Designing a minibinder against a DUF3303 protein

The target is a DUF3303 domain-containing protein from a Dehalococcoidia bacterium, and the sequence used here may be just one domain of it. The binding site spans a helical stretch and neighbouring β-strands, and it presents both hydrophobic and charged side chains.

Target sequence: MRTLVTFSLGTEASNRALRDGSLPKLMEAFMRDYKPEAAYFFTSDSGERGGLFVVDLADPSVAVQVAEFFWLMAVDAHVTLRPAINLDDLRMGLERVLQ

Starting binder, 84 residues: SAIDIEKDAVDWIKLGDFLVAAFEKDGKYYVAVSDGKNIIQQLPMEKEEDGSYTAPFMIIVDGKFYAYEAILKDGKLEVELLAQ

In silico complex, binder last:
Amino acid sequence: MRTLVTFSLGTEASNRALRDGSLPKLMEAFMRDYKPEAAYFFTSDSGERGGLFVVDLADPSVAVQVAEFFWLMAVDAHVTLRPAINLDDLRMGLERVLQ
Amino acid sequence: SAIDIEKDAVDWIKLGDFLVAAFEKDGKYYVAVSDGKNIIQQLPMEKEEDGSYTAPFMIIVDGKFYAYEAILKDGKLEVELLAQ
């Protein structure tokens, strides 16, 4: 299932993870393991390092792996997972509603 | 709330296809990283005992993540690649 993963990382904790080299390695591991179809990085609404990935999760149990990846990084991460509805998904869903 | 890096920055530097800038707002210093069209990161800098300001940032080049230290000293911005 196509899933939107959004995250933010605590500034102090992620500063430490950048300076010791762990954060780039963790991000590369995520890209390698999940091969997201989209990745964007930006300052979160709270003014922290953040971003999003669009990933295809094989089943609901993979959502646990994704969430724990961010939490076990120990960088004060906040993560949200939600379905990523494209235009085709939206059209198909609306057609069913109108039936 | 739009920031023009080239107009409003204390100093800026080209880092590959990215622009890295230091700017001041309300008595605080920030680093901004731009891909040439959008500001993709904007984070507070920490003041050091020698009067310089520092913040780490990260860029992605060809699928690889590179961490740098932004250093603003005497109005001049430098970047240092962090050991991996």

None of these binders was made or tested, so every structure and binding effect below is a prediction.

In the starting model, the binder met the target mostly through its strands. Binder Q42 hydrogen-bonded through the backbone to target T43, and binder L43 rested on target E48 and R49. Binder P56, M58, I60 and F65 covered a largely hydrophobic patch that included target L18, P24, M27, M31 and F41. Binder E46 and E69 formed salt bridges with target R19, while binder L82 lay against that same arginine.

Each mutant was built on, and compared with, the best design up to that point, called the parent sequence. All changes refer to the binder.

1. Q41E was predicted to stabilize the complex. The original glutamine, on the binder's fourth strand, only grazed target T43. Glutamate lay against target R49 and formed a salt bridge with it. The two side chains are nearly the same size, so the gain probably came from placing a negative charge within reach of the arginine. This mutant became the parent sequence.

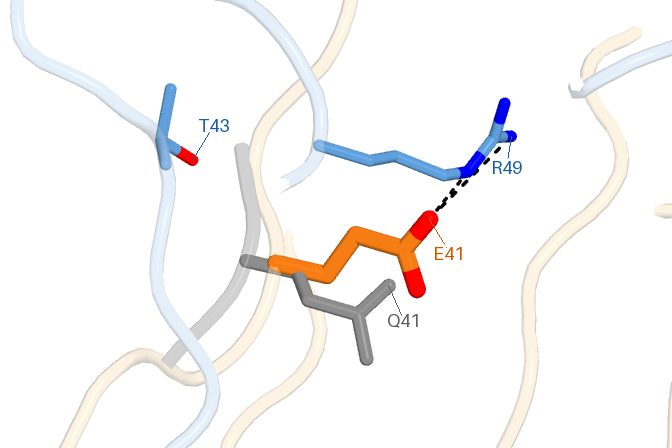
Binder change Q41E with target T43 and R49, showing the old side chain in gray, the new one in orange and target residues in blue. Only one of the repeated predictions is pictured each time, with dashes for its possible hydrogen bonds; only those that persist from model to model count as bonds in the text.

2. E41Q+L82M scored below the parent sequence. Returning to glutamine gave up both the salt bridge and the packing with target R49. Methionine at binder loop position 82 leaned on target R19 as leucine had, while binder A67 lost contact with target L18. Undoing the previous gain could account for the drop, leaving the methionine's own effect unknown. Neither change was kept.

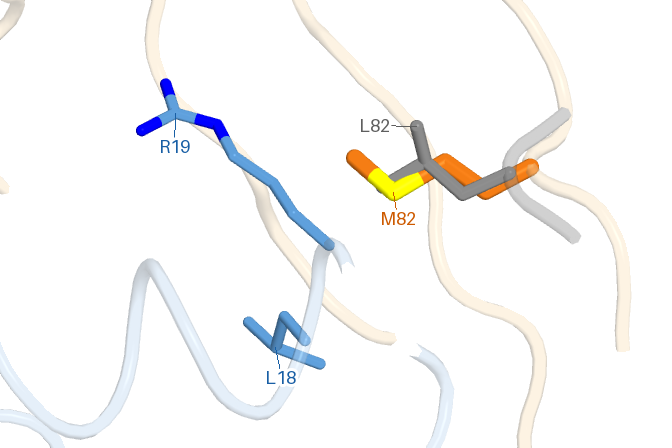
The L82M change, with target L18 and R19.

3. E69K was far less likely to bind, by the model, and was discarded. The glutamate, on the seventh strand, had paired with target R19. With lysine there, the binder could not be placed on the target with confidence, so there were no reliable new contacts to read. A reasonable inference is that reversing the charge turned an attraction into a repulsion.

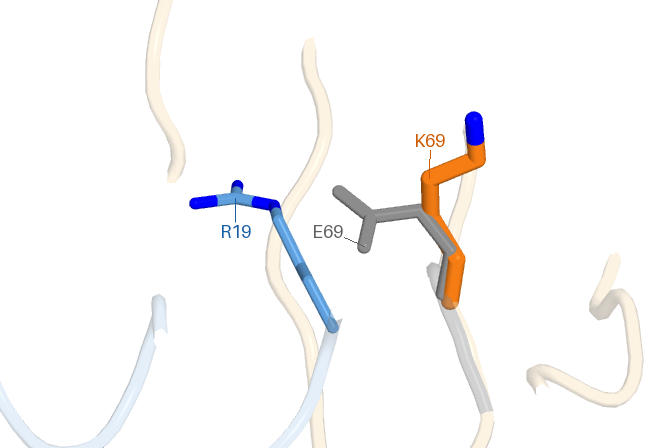
The E69K change, with target R19.

4. With I60F+L81K, predicted binding was improved. Isoleucine on the sixth strand had touched target F41, and the larger phenylalanine kept that contact while also reaching target M31. Binder position 81 made no lasting contact as either leucine or lysine. Elsewhere, binder Q84 settled against target P24 and binder A67 left target L18. Fuller coverage of the hydrophobic patch is a plausible explanation, although the changes were not tried separately. Both entered the parent sequence.

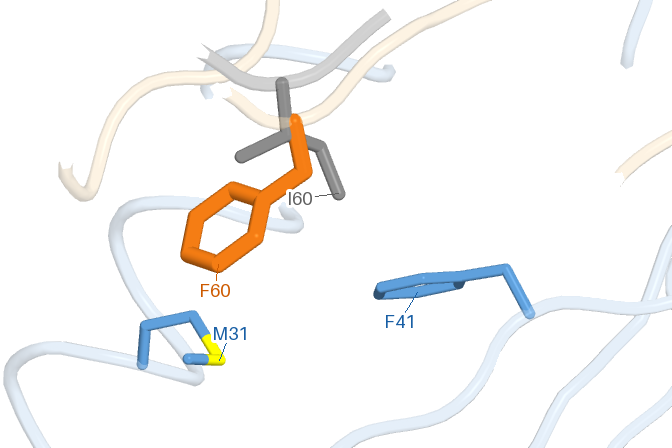
The I60F change, with target M31 and F41.

5. E41D was predicted to destabilize the complex. Aspartate still formed the salt bridge with target R49 but, being one methylene shorter, no longer packed against it. Together with the glutamine result, this suggests that the position benefits from both a negative charge and enough length to lie along the arginine. Glutamate stayed.

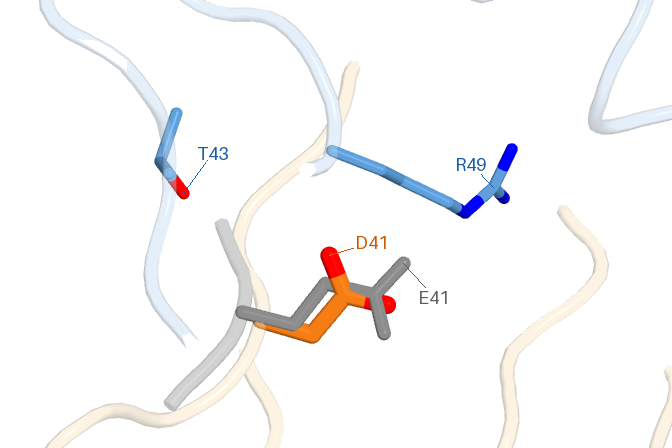
The E41D change, with target T43 and R49.

6. K25H left predicted binding essentially unchanged. This position on the binder's second strand had no persistent contact with the target as either lysine or histidine, which fits the neutral result. The parent sequence kept its lysine.

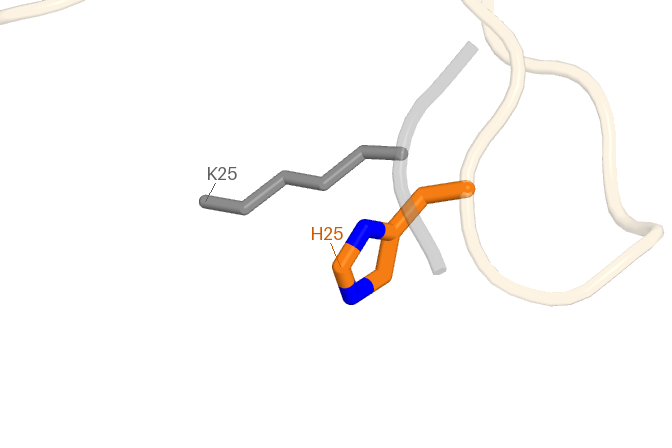
The K25H change, with no target residue close enough to be drawn.

7. M58F+L82S scored far below the parent sequence and was dropped. Methionine on the sixth strand had nestled against target L18 and P24, whereas phenylalanine contacted target F41 instead. Serine at binder position 82 gave up leucine's contact with target R19. Binder F65 also lost target M31, and binder Q84 lost target P24. The rigid ring may have fitted poorly where a flexible chain had sat, and serine may have been too small, but their shares of the loss cannot be separated.

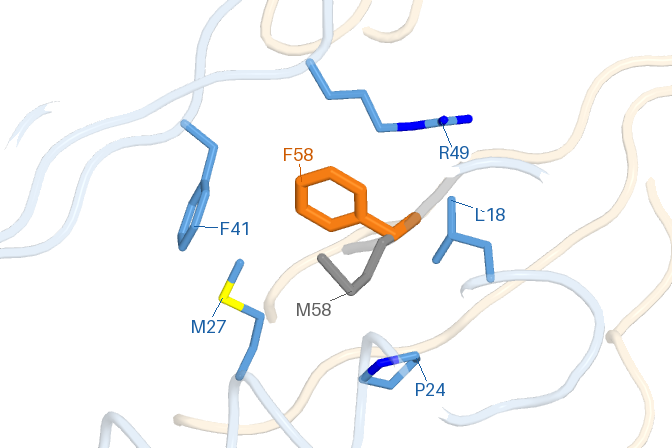
The M58F change, with target L18, P24, M27, F41 and R49.

8. For Q42R+E46I, predicted binding was sharply reduced. Arginine at binder position 42 retained the backbone hydrogen bond to target T43, but isoleucine on the fifth strand could not replace the salt bridge from binder E46 to target R19. A backbone hydrogen bond between binder I40 and target F42, present in the parent sequence, also disappeared. Losing the charge pair and loosening the strand contact may both have mattered. Neither change was carried forward.

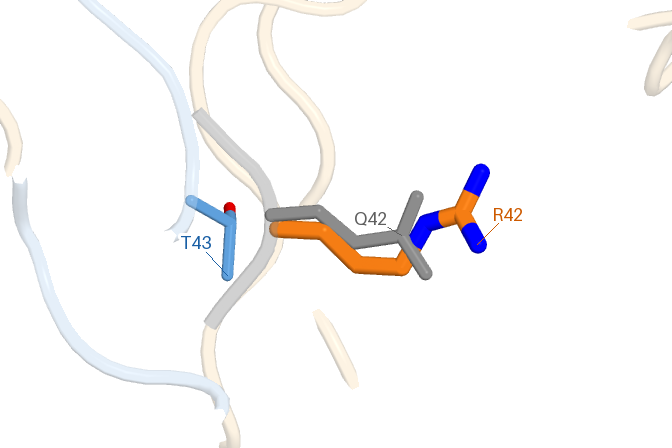
The Q42R change, with target T43.

9. Q42Y+F65M was predicted to destabilize the complex severely and was set aside. Tyrosine also preserved the backbone bond to target T43. On the seventh strand, binder F65 had spread across target P24, M27, E28, M31 and F41, with a backbone hydrogen bond to E28. Methionine held on to only P24 and M27. Binder M58 lost target P24, binder F60 lost target M31, and binder I40 lost its bond to target F42. This suggests that the ring supported the surrounding packing, though the tyrosine may have contributed to the loss.

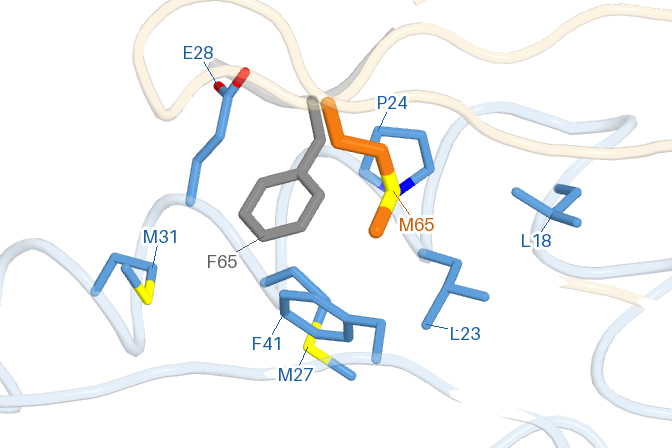
The F65M change, with target L18, L23, P24, M27, E28, M31 and F41.

10. A55Y made the binder much less likely to bind, by the model. Alanine on the sixth strand had just brushed target R19, and the far larger tyrosine made only glancing contact with target R19 and R49. New hydrogen bonds linked binder E46 to target N15 and binder T54 to target R19, while the backbone bond from binder I40 to target F42 was lost. The extra bulk may have shifted the binder, but the contacts do not fully explain so large a drop. Alanine was retained.

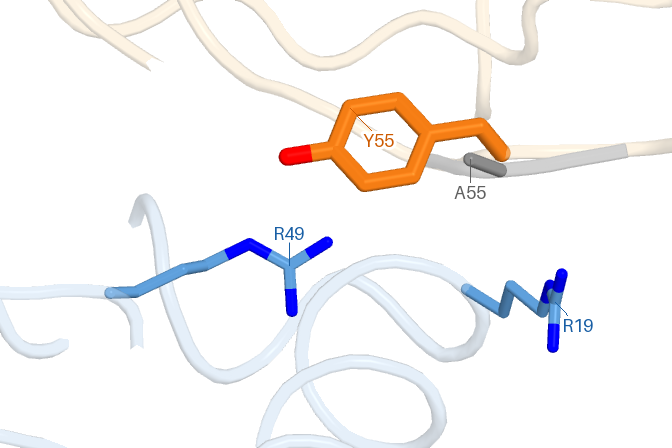
The A55Y change, with target R19 and R49.

11. F65Y+Q84R scored far below the parent sequence. Tyrosine kept most of phenylalanine's contacts but lost target M31. At the binder's C-terminus, arginine traded glutamine's packing on target P24 for a salt bridge with target E28, and binder M58 also lost target P24. A hydroxyl group may be poorly suited to this hydrophobic patch, though either change could have been responsible. The new salt bridge did not rescue the pair, and both were discarded.

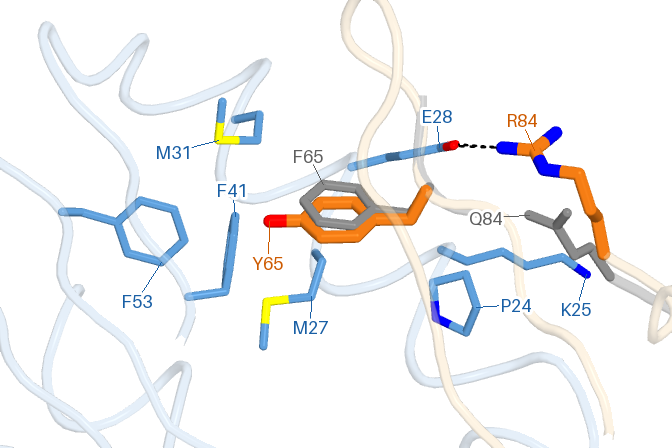
The F65Y and Q84R changes, with target P24, K25, M27, E28, M31, F41 and F53.

12. F65I+Q84M greatly reduced predicted binding and was not kept. Isoleucine maintained the contacts with target P24, M27 and E28, including the backbone bond, but fell short of M31 and F41. Methionine at the binder's end only skimmed target G21, P24 and K25. Once again, binder M58 lost target P24 and binder I40 lost its bond to target F42. Every replacement for binder F65 had lost target M31, hinting that the ring's reach mattered, although each came with a second change.

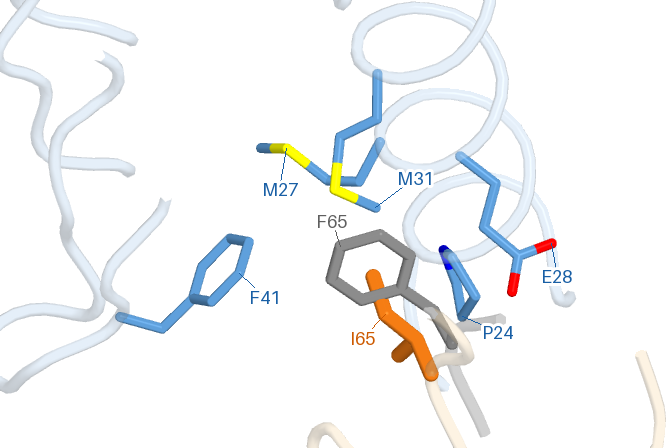
The F65I change, with target P24, M27, E28, M31 and F41.

13. K7M+G63M was more likely to bind, by the model. Position 7, in the binder's first helix, had no stable target contact before or after. In a binder loop, G63 had scarcely touched target E28, whereas methionine packed against target M31. Extending the hydrophobic contact is the likelier source of the gain, but an indirect effect of K7M cannot be excluded. Both changes joined the parent sequence.

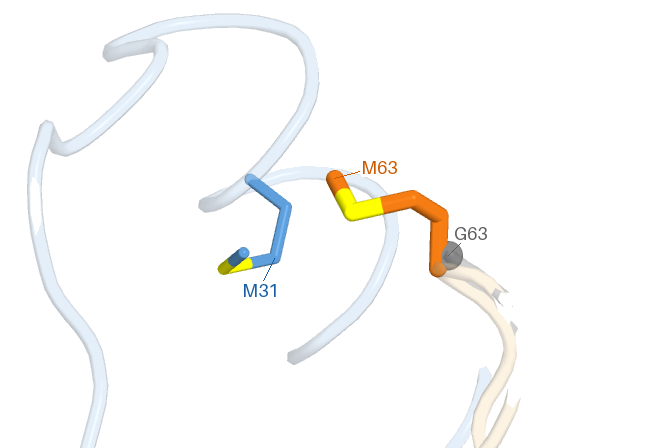
The G63M change, with target M31.

14. E69V scored below the parent sequence. Valine lost the salt bridge and hardly reached target R19. Binder L82 also came away from that arginine, and a new hydrogen bond to it from binder T54 evidently did not compensate. Both the neutral and the positive replacement had now fared worse than glutamate, supporting a preference for negative charge here. Glutamate was kept.

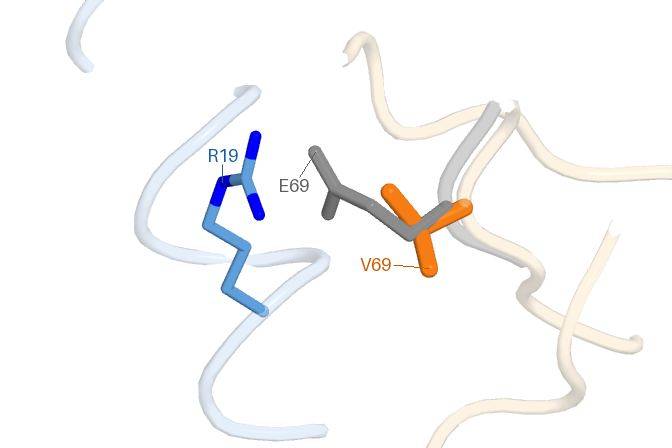
The E69V change, with target R19.

15. With A2V+I40L, predicted binding was about the same. Position 2, in the binder's first helix, made no sustained target contact with either residue. Leucine on the fourth strand preserved isoleucine's hydrogen bond to target F42. That bond joins backbone to backbone, which may explain why a similar side chain was tolerated. The parent sequence stayed as it was.

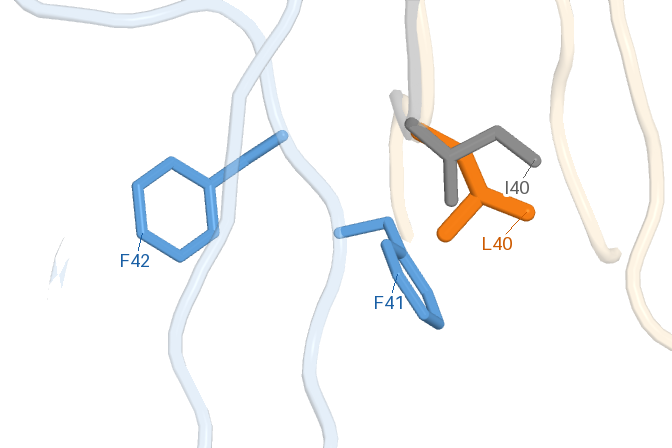
The I40L change, with target F41 and F42.

16. V10L scored about level with the parent sequence and was not adopted. Neither valine nor leucine at this position on the binder's first strand engaged the target consistently, so the extra carbon apparently had little bearing on the interface.

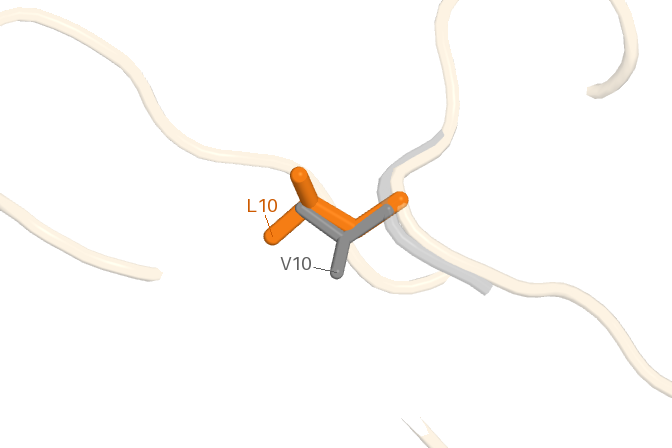
The V10L change, with no target residue close enough to be drawn.

The best design overall was mutant 13, which carried K7M+Q41E+I60F+G63M+L81K relative to the start. It scored far above the starting binder, and its interface was predicted with confidence.

Final sequence: SAIDIEMDAVDWIKLGDFLVAAFEKDGKYYVAVSDGKNIIEQLPMEKEEDGSYTAPFMIFVDMKFYAYEAILKDGKLEVEKLAQ

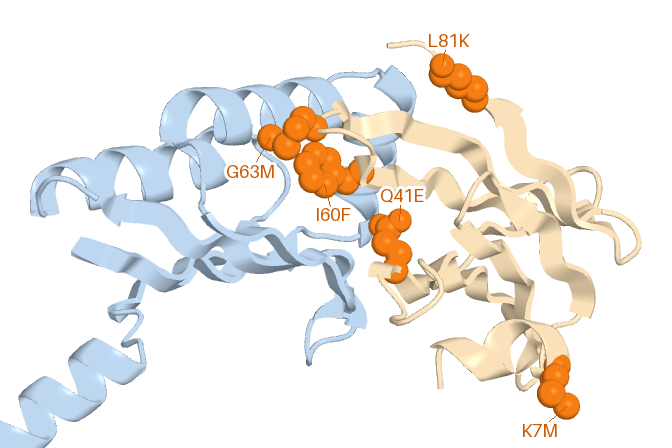
The whole final complex, with the target in pale blue, the binder in pale orange and side chains that differ from the start as orange spheres.

For this target, the predictions favor acidic partners for its arginines. Target R49 was best served by glutamate at binder position 41, which offered both charge and reach, with binder L43 packing alongside. Target R19 was held by binder E46 and E69, with P56 and L82 resting against it. The evidence is clearest at positions 41 and 69, where single changes were compared.

The predictions also favor broad hydrophobic coverage of target L18, L23, P24, M27, M31 and F41. The best model used a flexible methionine at binder position 58, phenylalanines at 60 and 65, and another methionine at 63, although these preferences rest on paired changes. Backbone hydrogen bonds from binder I40 and Q42 to target F42 and T43 secured the strand side of the site.

By the model, a designer should avoid removing or reversing the acidic charges, shortening binder E41, or putting a bulky ring at binder position 55. Replacing binder M58 or F65 also looks risky, and a new salt bridge or hydrogen bond should not be expected to make up for lost contacts elsewhere.